Side-chain substitutions in a minibinder against a bacterial molybdenum cofactor carrier

The target, a bacterial molybdenum cofactor carrier, has the sequence: MPTIERIRSGGQTGADRGALDAARDAGIPITGWCPRGGWAEDAPDPPGVRAAYPELTETDTDDPADRTIRNVRDADATLIVVPAEAWHSPGTDLTRQAALRLGRPVLTLADDDLAPVTAWLETVGCRELNVAGPRESQAPGIHARTREVVRRLLRE

The starting binder, a helical protein of 68 residues, has the sequence: ELSEEEKEKLSEEARKIIKEFLRLLQTASIKKLNIYYFIIYLIYKRLPDYIPKILEEAEKELKEEEKQ

Co-folded model of the target and the binder:
Amino acid sequence: MPTIERIRSGGQTGADRGALDAARDAGIPITGWCPRGGWAEDAPDPPGVRAAYPELTETDTDDPADRTIRNVRDADATLIVVPAEAWHSPGTDLTRQAALRLGRPVLTLADDDLAPVTAWLETVGCRELNVAGPRESQAPGIHARTREVVRRLLRE
Amino acid sequence: ELSEEEKEKLSEEARKIIKEFLRLLQTASIKKLNIYYFIIYLIYKRLPDYIPKILEEAEKELKEEEKQ
Repeated sequence: MPTIERIRSGGQTGADRGALDAARDAGIPITGWCPRGGWAEDAPDPPGVRAAYPELTETDTDDPADRTIRNVRDADATLIVVPAEAWHSPGTDLTRQAALRLGRPVLTLADDDLAPVTAWLETVGCRELNVAGPRESQAPGIHARTREVVRRLLRE
Repeated sequence: ELSEEEKEKLSEEARKIIKEFLRLLQTASIKKLNIYYFIIYLIYKRLPDYIPKILEEAEKELKEEEKQ
């Protein structure tokens, strides 16, 4: 059984925030790189997302790609939660490309079948999991879905 | 522990796998791509010094083929 000890994300709305909230609900430490000023679409002014999630560390740039790459680099594995099989975005492309270039495992979950995810986490021996996916504005409901996905992964 | 000869042979097979994966990126299902990302990760664990080079070579080779 995989034993996840820490959840990482960029702190953005949607998948990022859902994962952090699930970890907090379970008493699991959180961490992550967020943009300078803690920017998120619902927290545009400094200290941004760090007001409610002070565990996150700001990068020294405004570039969202920088914090994305750092979060992939600093985790044992990256899980991307998307609303559907055909869903596609430059942000999830960047996350996958970073994982490929850095030699990190990455898996995209588009349905409710967690058995492959659990098997993957166990095989990797993942202790610190990075969670990524769309903003809430891009995929309404993805926050709640990601919170439930991570809640189930942490219960196992 | 792989010999240098074994590393070179595995590296050549990895290049073929990575090239096929790059061809499939725009058309394959998420489930199929998940399998490739995992395979590439496993290759990376065996050949960490070779993977950046293999990726670069596969990308260049695919670009040359597409110009044809």

The site spans the target's helix from R96 to L102, the loop and strand from G103 to T108, the helical residues W120 and T123, and the loop around E85. The binder lays its second helix across this surface, from I30 to Y44. Its first helix contributes F21, and its third L55 and E59. None of the binders described here has been made or tested, and all structures and binding effects are predictions. Each mutant is built on, and compared with, the working design, meaning the best sequence up to that point.

The mutant containing I to L at position 40 is predicted to bind the target more loosely. Both side chains rest against the target's L100, although a salt bridge between the binder's K31 and the target's D111 disappears. Since the two residues are isomers, the shape of the side chain may matter here. I40 stays.

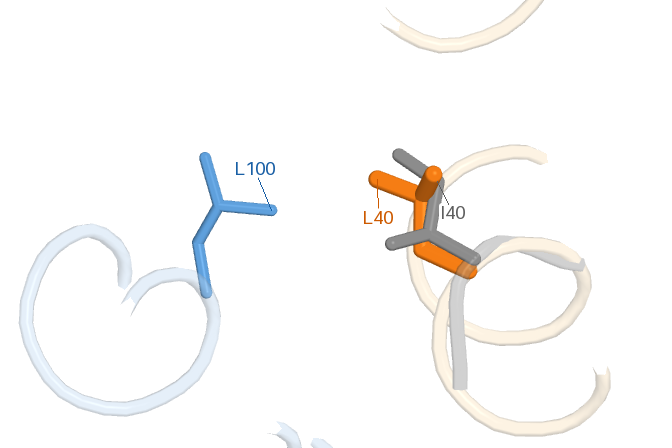
I to L at position 40 beside the target's L100, with the old side chain gray, the new one orange and target residues blue. Here and below, any dashes link polar atoms that lie close in one sampled model; the text goes by what most predictions agree on, which may be fewer bonds.

E to V at position 59 yields a binder expected to grip the target about as firmly as the working design. The glutamate forms a salt bridge with the target's R101, whereas valine makes no lasting contact. The ion pair apparently contributes little, as is common for those exposed to water. The substitution is not kept.

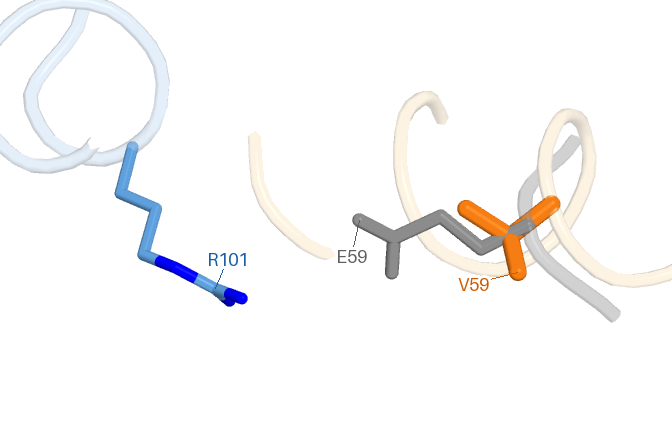
E to V at position 59, shown with the target's R101.

I to Y at position 51 improves predicted affinity. Isoleucine, in the third helix, has no persistent contact with the target. The longer tyrosine hydrogen-bonds to the backbone of the target's L100 and lies against G103, where the absence of a side chain plausibly lets a ring approach closely. These gains seem to outweigh the loss of the binder's F21 contact with L100 and its K31 salt bridge. This mutant becomes the working design.

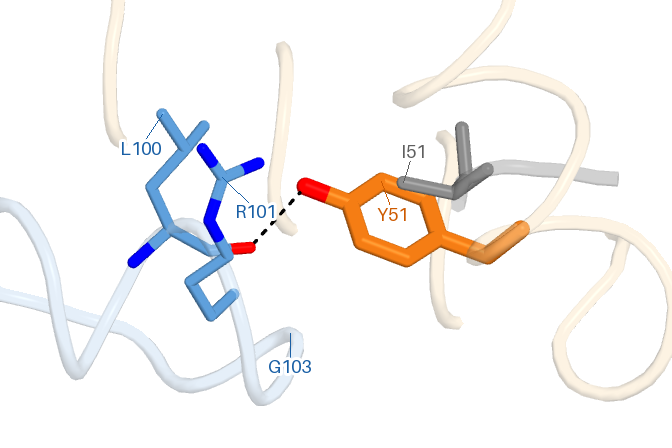
I to Y at position 51, shown with the target's L100, R101 and G103.

Computed affinity after F to L at position 21 and K to E at position 63 stands above that of the working design. Neither position keeps a contact with the target before or after, so the contacts do not explain the gain, and it cannot be assigned to either substitution. Both are carried forward, together with Y51.

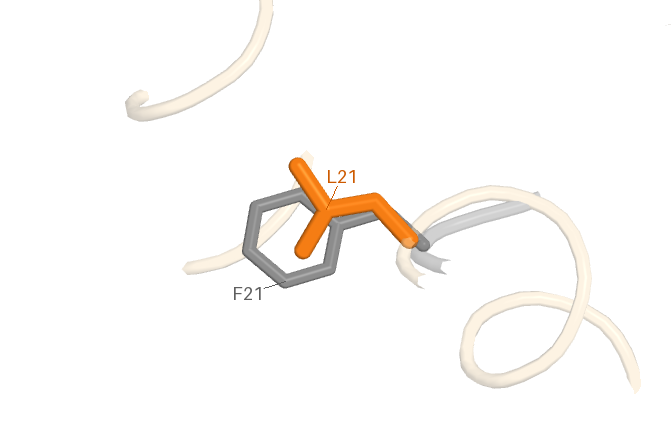
F to L at position 21, with no target residue close enough to be drawn.

Following L to T at position 33, the binder is predicted to bind much more weakly. Leucine lies against the target's R96, and the shorter, more polar threonine does not. The binder's I30 also leaves E85 and its L22 leaves L100, while its L24 and T27 meet the target around A119. This rearrangement suggests that nonpolar contact with R96 helps seat the second helix. L33 is retained.

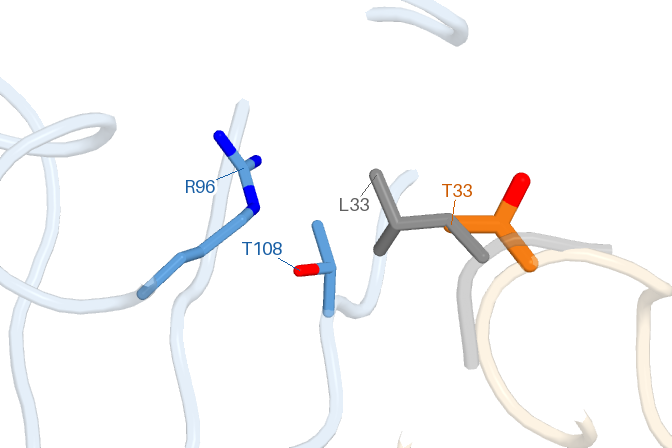
L to T at position 33, shown with the target's R96 and T108.

The sequence containing N to K at position 34 binds far more loosely in the model. Asparagine fits against the target's L107 and T108 and hydrogen-bonds to the T108 backbone. With lysine the binder adopts another pose, placing this residue by the target's A65 and I69 and in a salt bridge with D66. A long, charged side chain probably cannot replace the compact amide at the original site, and N34 stays.

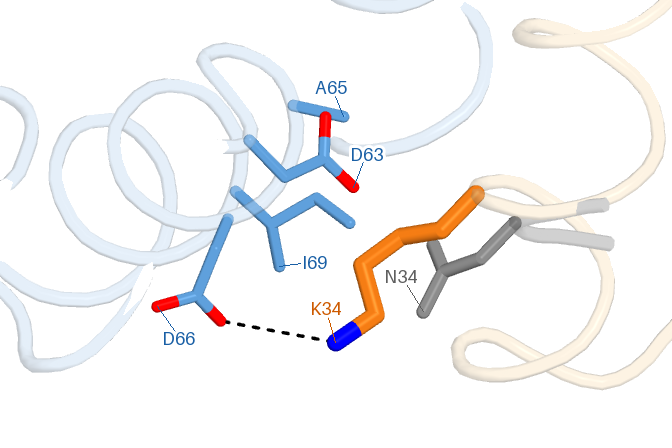
N to K at position 34, with the old binder laid onto the new pose near the target's D63, A65, D66 and I69.

Y to L at position 44 gives a binder with a less firm predicted grip. Tyrosine covers the target's G103, but leucine loses that contact, and a new one between the binder's F38 and the target's V124 does not compensate. The glycine loop seems better served by a long, flat side chain, so Y44 remains.

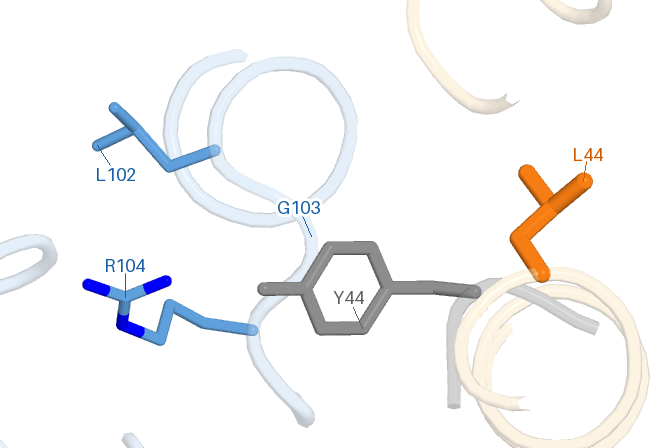
Y to L at position 44, shown with the target's L102, G103 and R104.

I to F at position 30 leaves predicted affinity about as it is. Isoleucine touches the target's E85 and T108, with a backbone hydrogen bond to E85. Phenylalanine loses that bond but extends its reach to V82, H88 and R96. The broader contact may simply offset the loss, and the working design keeps I30.

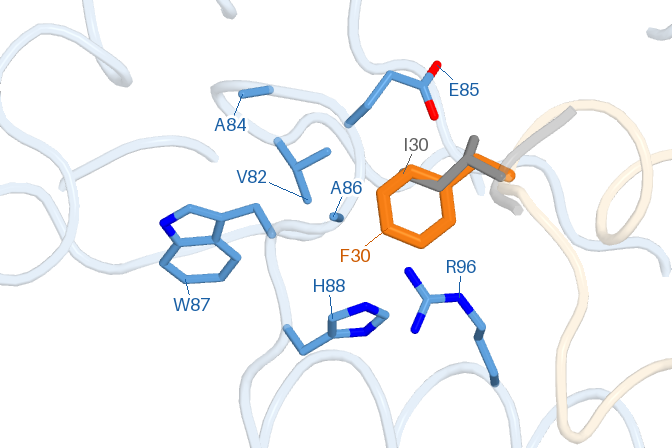
I to F at position 30 among target residues including V82, E85, H88 and R96.

Modelled affinity after Y to K at position 37 falls far below that of the working design. The tyrosine lies against the target's R96, L100 and V106. Lysine gains a hydrogen bond to T108, but it gives up L100 and brings a positive charge close to R96, which also loses its contact with the binder's L33. Repulsion and reduced nonpolar cover are both likely causes, and the mutant is set aside.

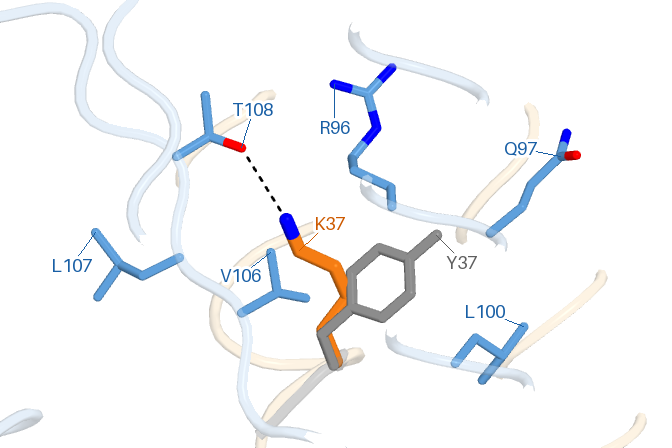
Y to K at position 37 among target residues including R96, L100, V106 and T108.

With F to L at position 38, the binder is expected to bind about as strongly as before. Phenylalanine sits against the target's W120 and T123, while leucine only grazes these and V124. The binder's Y41 picks up a contact with V124. Close aromatic packing appears dispensable here, but with no gain from the change, F38 stays.

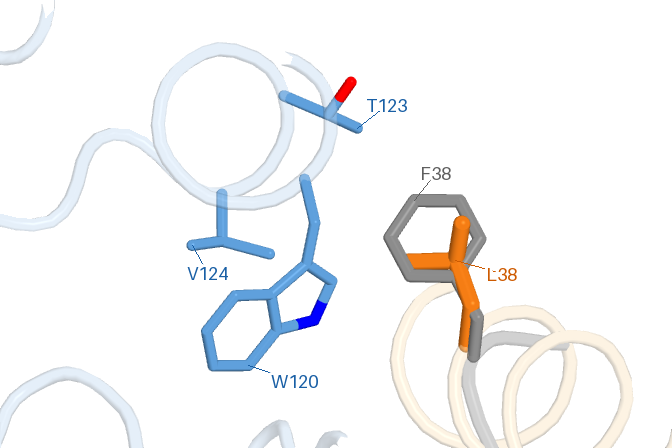
F to L at position 38, shown with the target's W120, T123 and V124.

The mutant carrying Y to F at position 41 is predicted to bind with essentially unchanged tightness. Either ring rests on the target's R104 and P105, which suggests that the hydroxyl adds little. The working design keeps Y41.

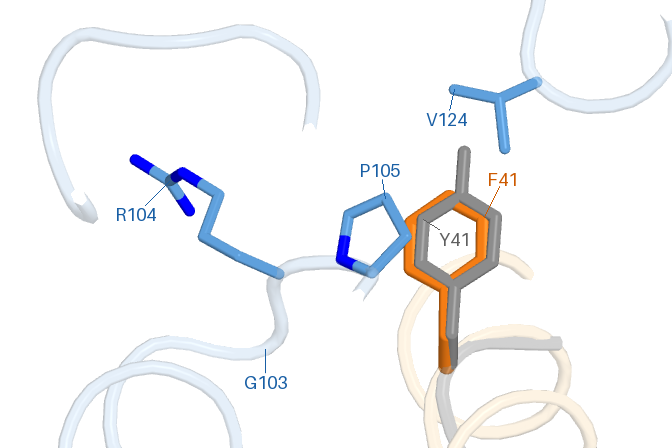
Y to F at position 41, shown with the target's G103, R104, P105 and V124.

L to M at position 22 and Y to Q at position 51 together yield a binder computed to grip much less firmly. Methionine only brushes the target's L100, which leucine contacts well. Glutamine still touches G103, but it lacks the ring and hydrogen-bonds to the backbone of R101 instead of L100. Either substitution could account for the loss, and neither is kept.

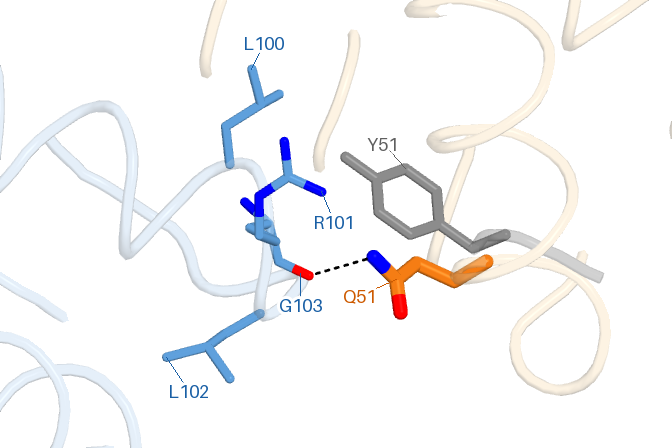
Y to Q at position 51, shown with the target's L100, R101, L102 and G103.

Y to D at position 51 greatly weakens predicted affinity. The short, charged aspartate loses both the bond to the target's L100 backbone and the contact with G103. The binder's neighbouring Y50 steps in, touching G103 and bonding to the R101 backbone, while its L22 comes away from L100. Tyrosine thus seems to serve best from position 51, where it remains.

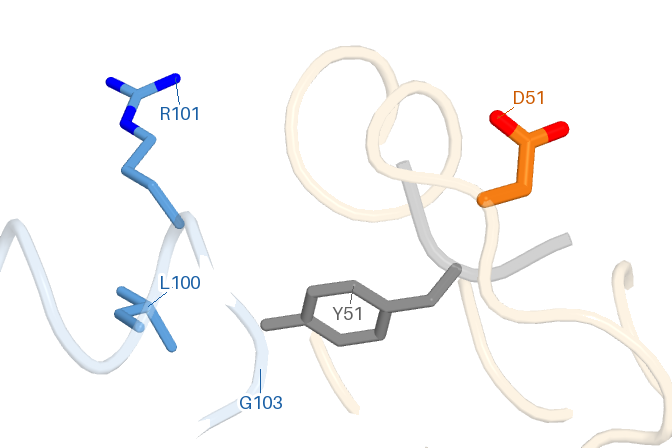
Y to D at position 51, shown with the target's L100, R101 and G103.

Predicted affinity after I to Y at position 40 lies far below that of the working design. Tyrosine still meets the target's L100, but the binder's L22 no longer does. Taken with the earlier leucine mutant, this points to a closely fitted space that suits the shape of isoleucine and tolerates a bulky ring poorly. I40 is retained.

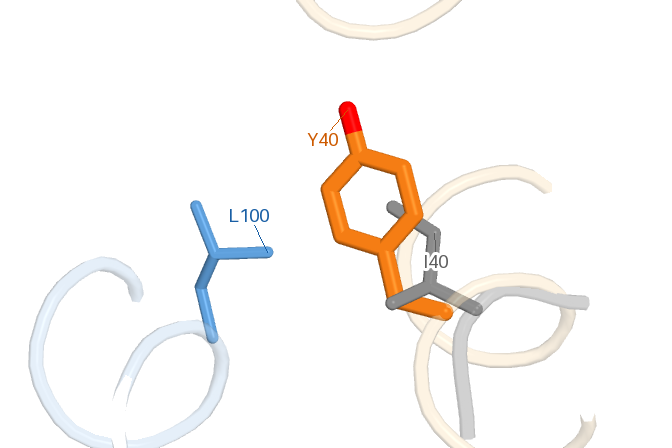
I to Y at position 40, shown with the target's L100.

Following N to M at position 34, modelled binding is much weaker. The binder again changes pose, with methionine against the target's D66 and I69, away from L107 and T108. Because an uncharged replacement fares as poorly as lysine, the likely common cause is added length or loss of the amide's bond to the T108 backbone. N34 stays.

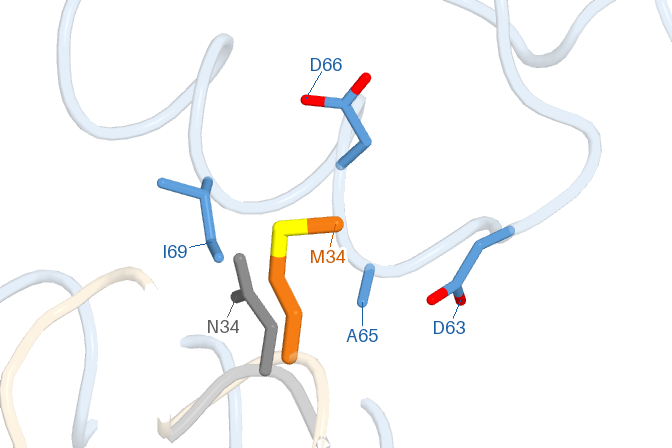
N to M at position 34, with the old binder laid onto the new pose near the target's D63, A65, D66 and I69.

The sequence containing I to V at position 30 and L to H at position 55 is expected to bind more loosely. Valine preserves the interactions with the target's E85 and T108 and adds A110, while histidine, like leucine, touches L100 and R101. A more polar residue beside L100 could be costly, but the contacts show no clear defect and the two effects cannot be separated. Neither substitution is adopted.

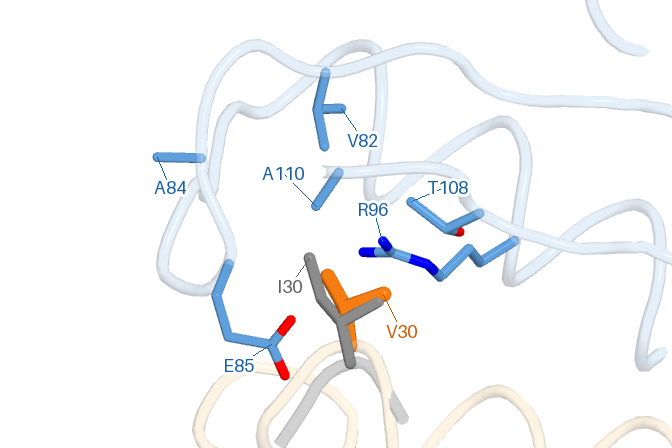
I to V at position 30 among target residues including V82, E85, T108 and A110.

L to E at position 33 with F to L at position 38 produces a far less firm predicted grip. Glutamate trades nonpolar contact with the target's R96 for a salt bridge, and L38 only skims W120. As with threonine at position 33, the binder's I30 leaves E85 and its L22 leaves L100. Since L38 alone makes little difference, glutamate is the probable cause, implying that an opposite charge cannot replace leucine's packing. The pair is discarded.

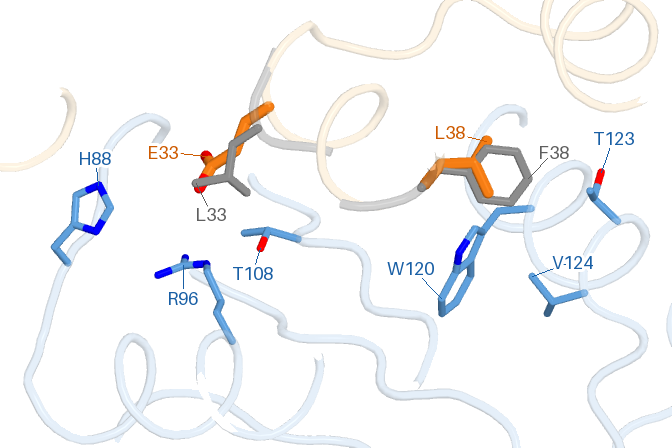
L to E at position 33 and F to L at position 38 among target residues including R96, W120, T123 and V124.

I to L at position 30 leaves computed affinity roughly unchanged. Leucine keeps the contacts with the target's E85 and T108 without the backbone hydrogen bond. Phenylalanine also does without it, so that bond appears optional. I30 remains.

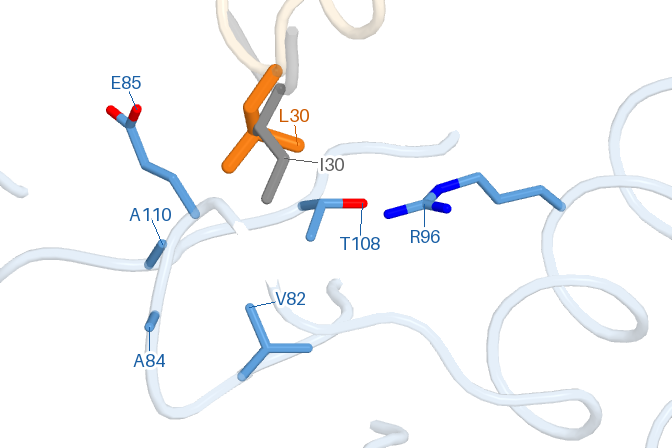
I to L at position 30 among target residues including V82, E85, R96 and T108.

Affinity after S to R at position 29 is predicted to stand far below that of the working design. Serine, in the loop before the second helix, lightly touches the target's E85. Arginine instead grazes P116, and the binder's Y51 loses its contact with G103. Such marginal contacts at position 29 explain little, though serine may help shape the start of the helix. The substitution is not kept.

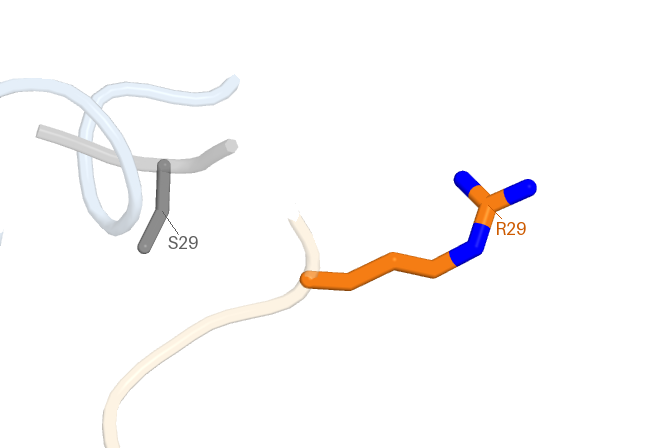
S to R at position 29, with the old binder laid onto the new pose and no target residue close enough to be drawn.

The best design overall carries I to Y at position 51, F to L at position 21 and K to E at position 63. It is predicted to bind far more strongly than the starting binder, through a confidently modelled interface, and its sequence is: ELSEEEKEKLSEEARKIIKELLRLLQTASIKKLNIYYFIIYLIYKRLPDYYPKILEEAEKELEEEEKQ

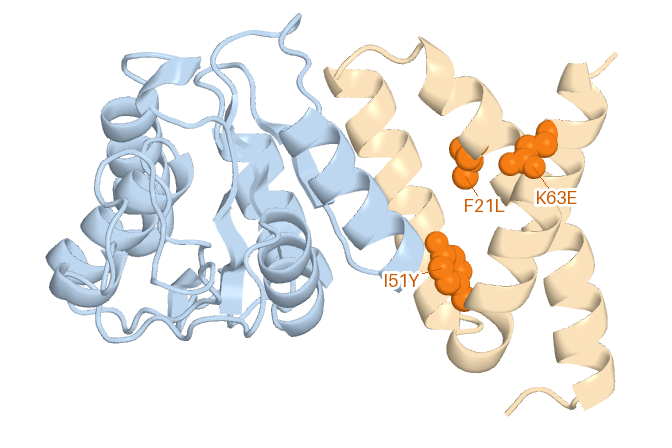
The final complex, with the target pale blue, the binder pale orange and the side chains that differ from the start as orange spheres.

The predictions favor a binder that surrounds the target's L100 with nonpolar side chains and hydrogen-bonds to the exposed backbone nearby. On the binder, this means a compact asparagine at position 34 for the T108 backbone, leucine at 33 against R96, an uncharged ring at 37 over R96, L100 and V106, and isoleucine at 40 against L100. Tyrosines at 44 and 51 cover G103, the latter also bonding to the L100 backbone. Leucines at 22 and 55 complete the cover of L100, although neither is changed in isolation.

The models allow more freedom elsewhere in the binder, accepting leucine or phenylalanine at 30, leucine at 38, phenylalanine at 41 and loss of the salt bridge at 59. They disfavor long side chains at 34, polar ones at 33, positive charge at 37, leucine or tyrosine at 40, loss of the rings at 44 and 51, and arginine at 29. In these predictions, a new salt bridge does not make up for lost packing or a lost bond to the target's backbone.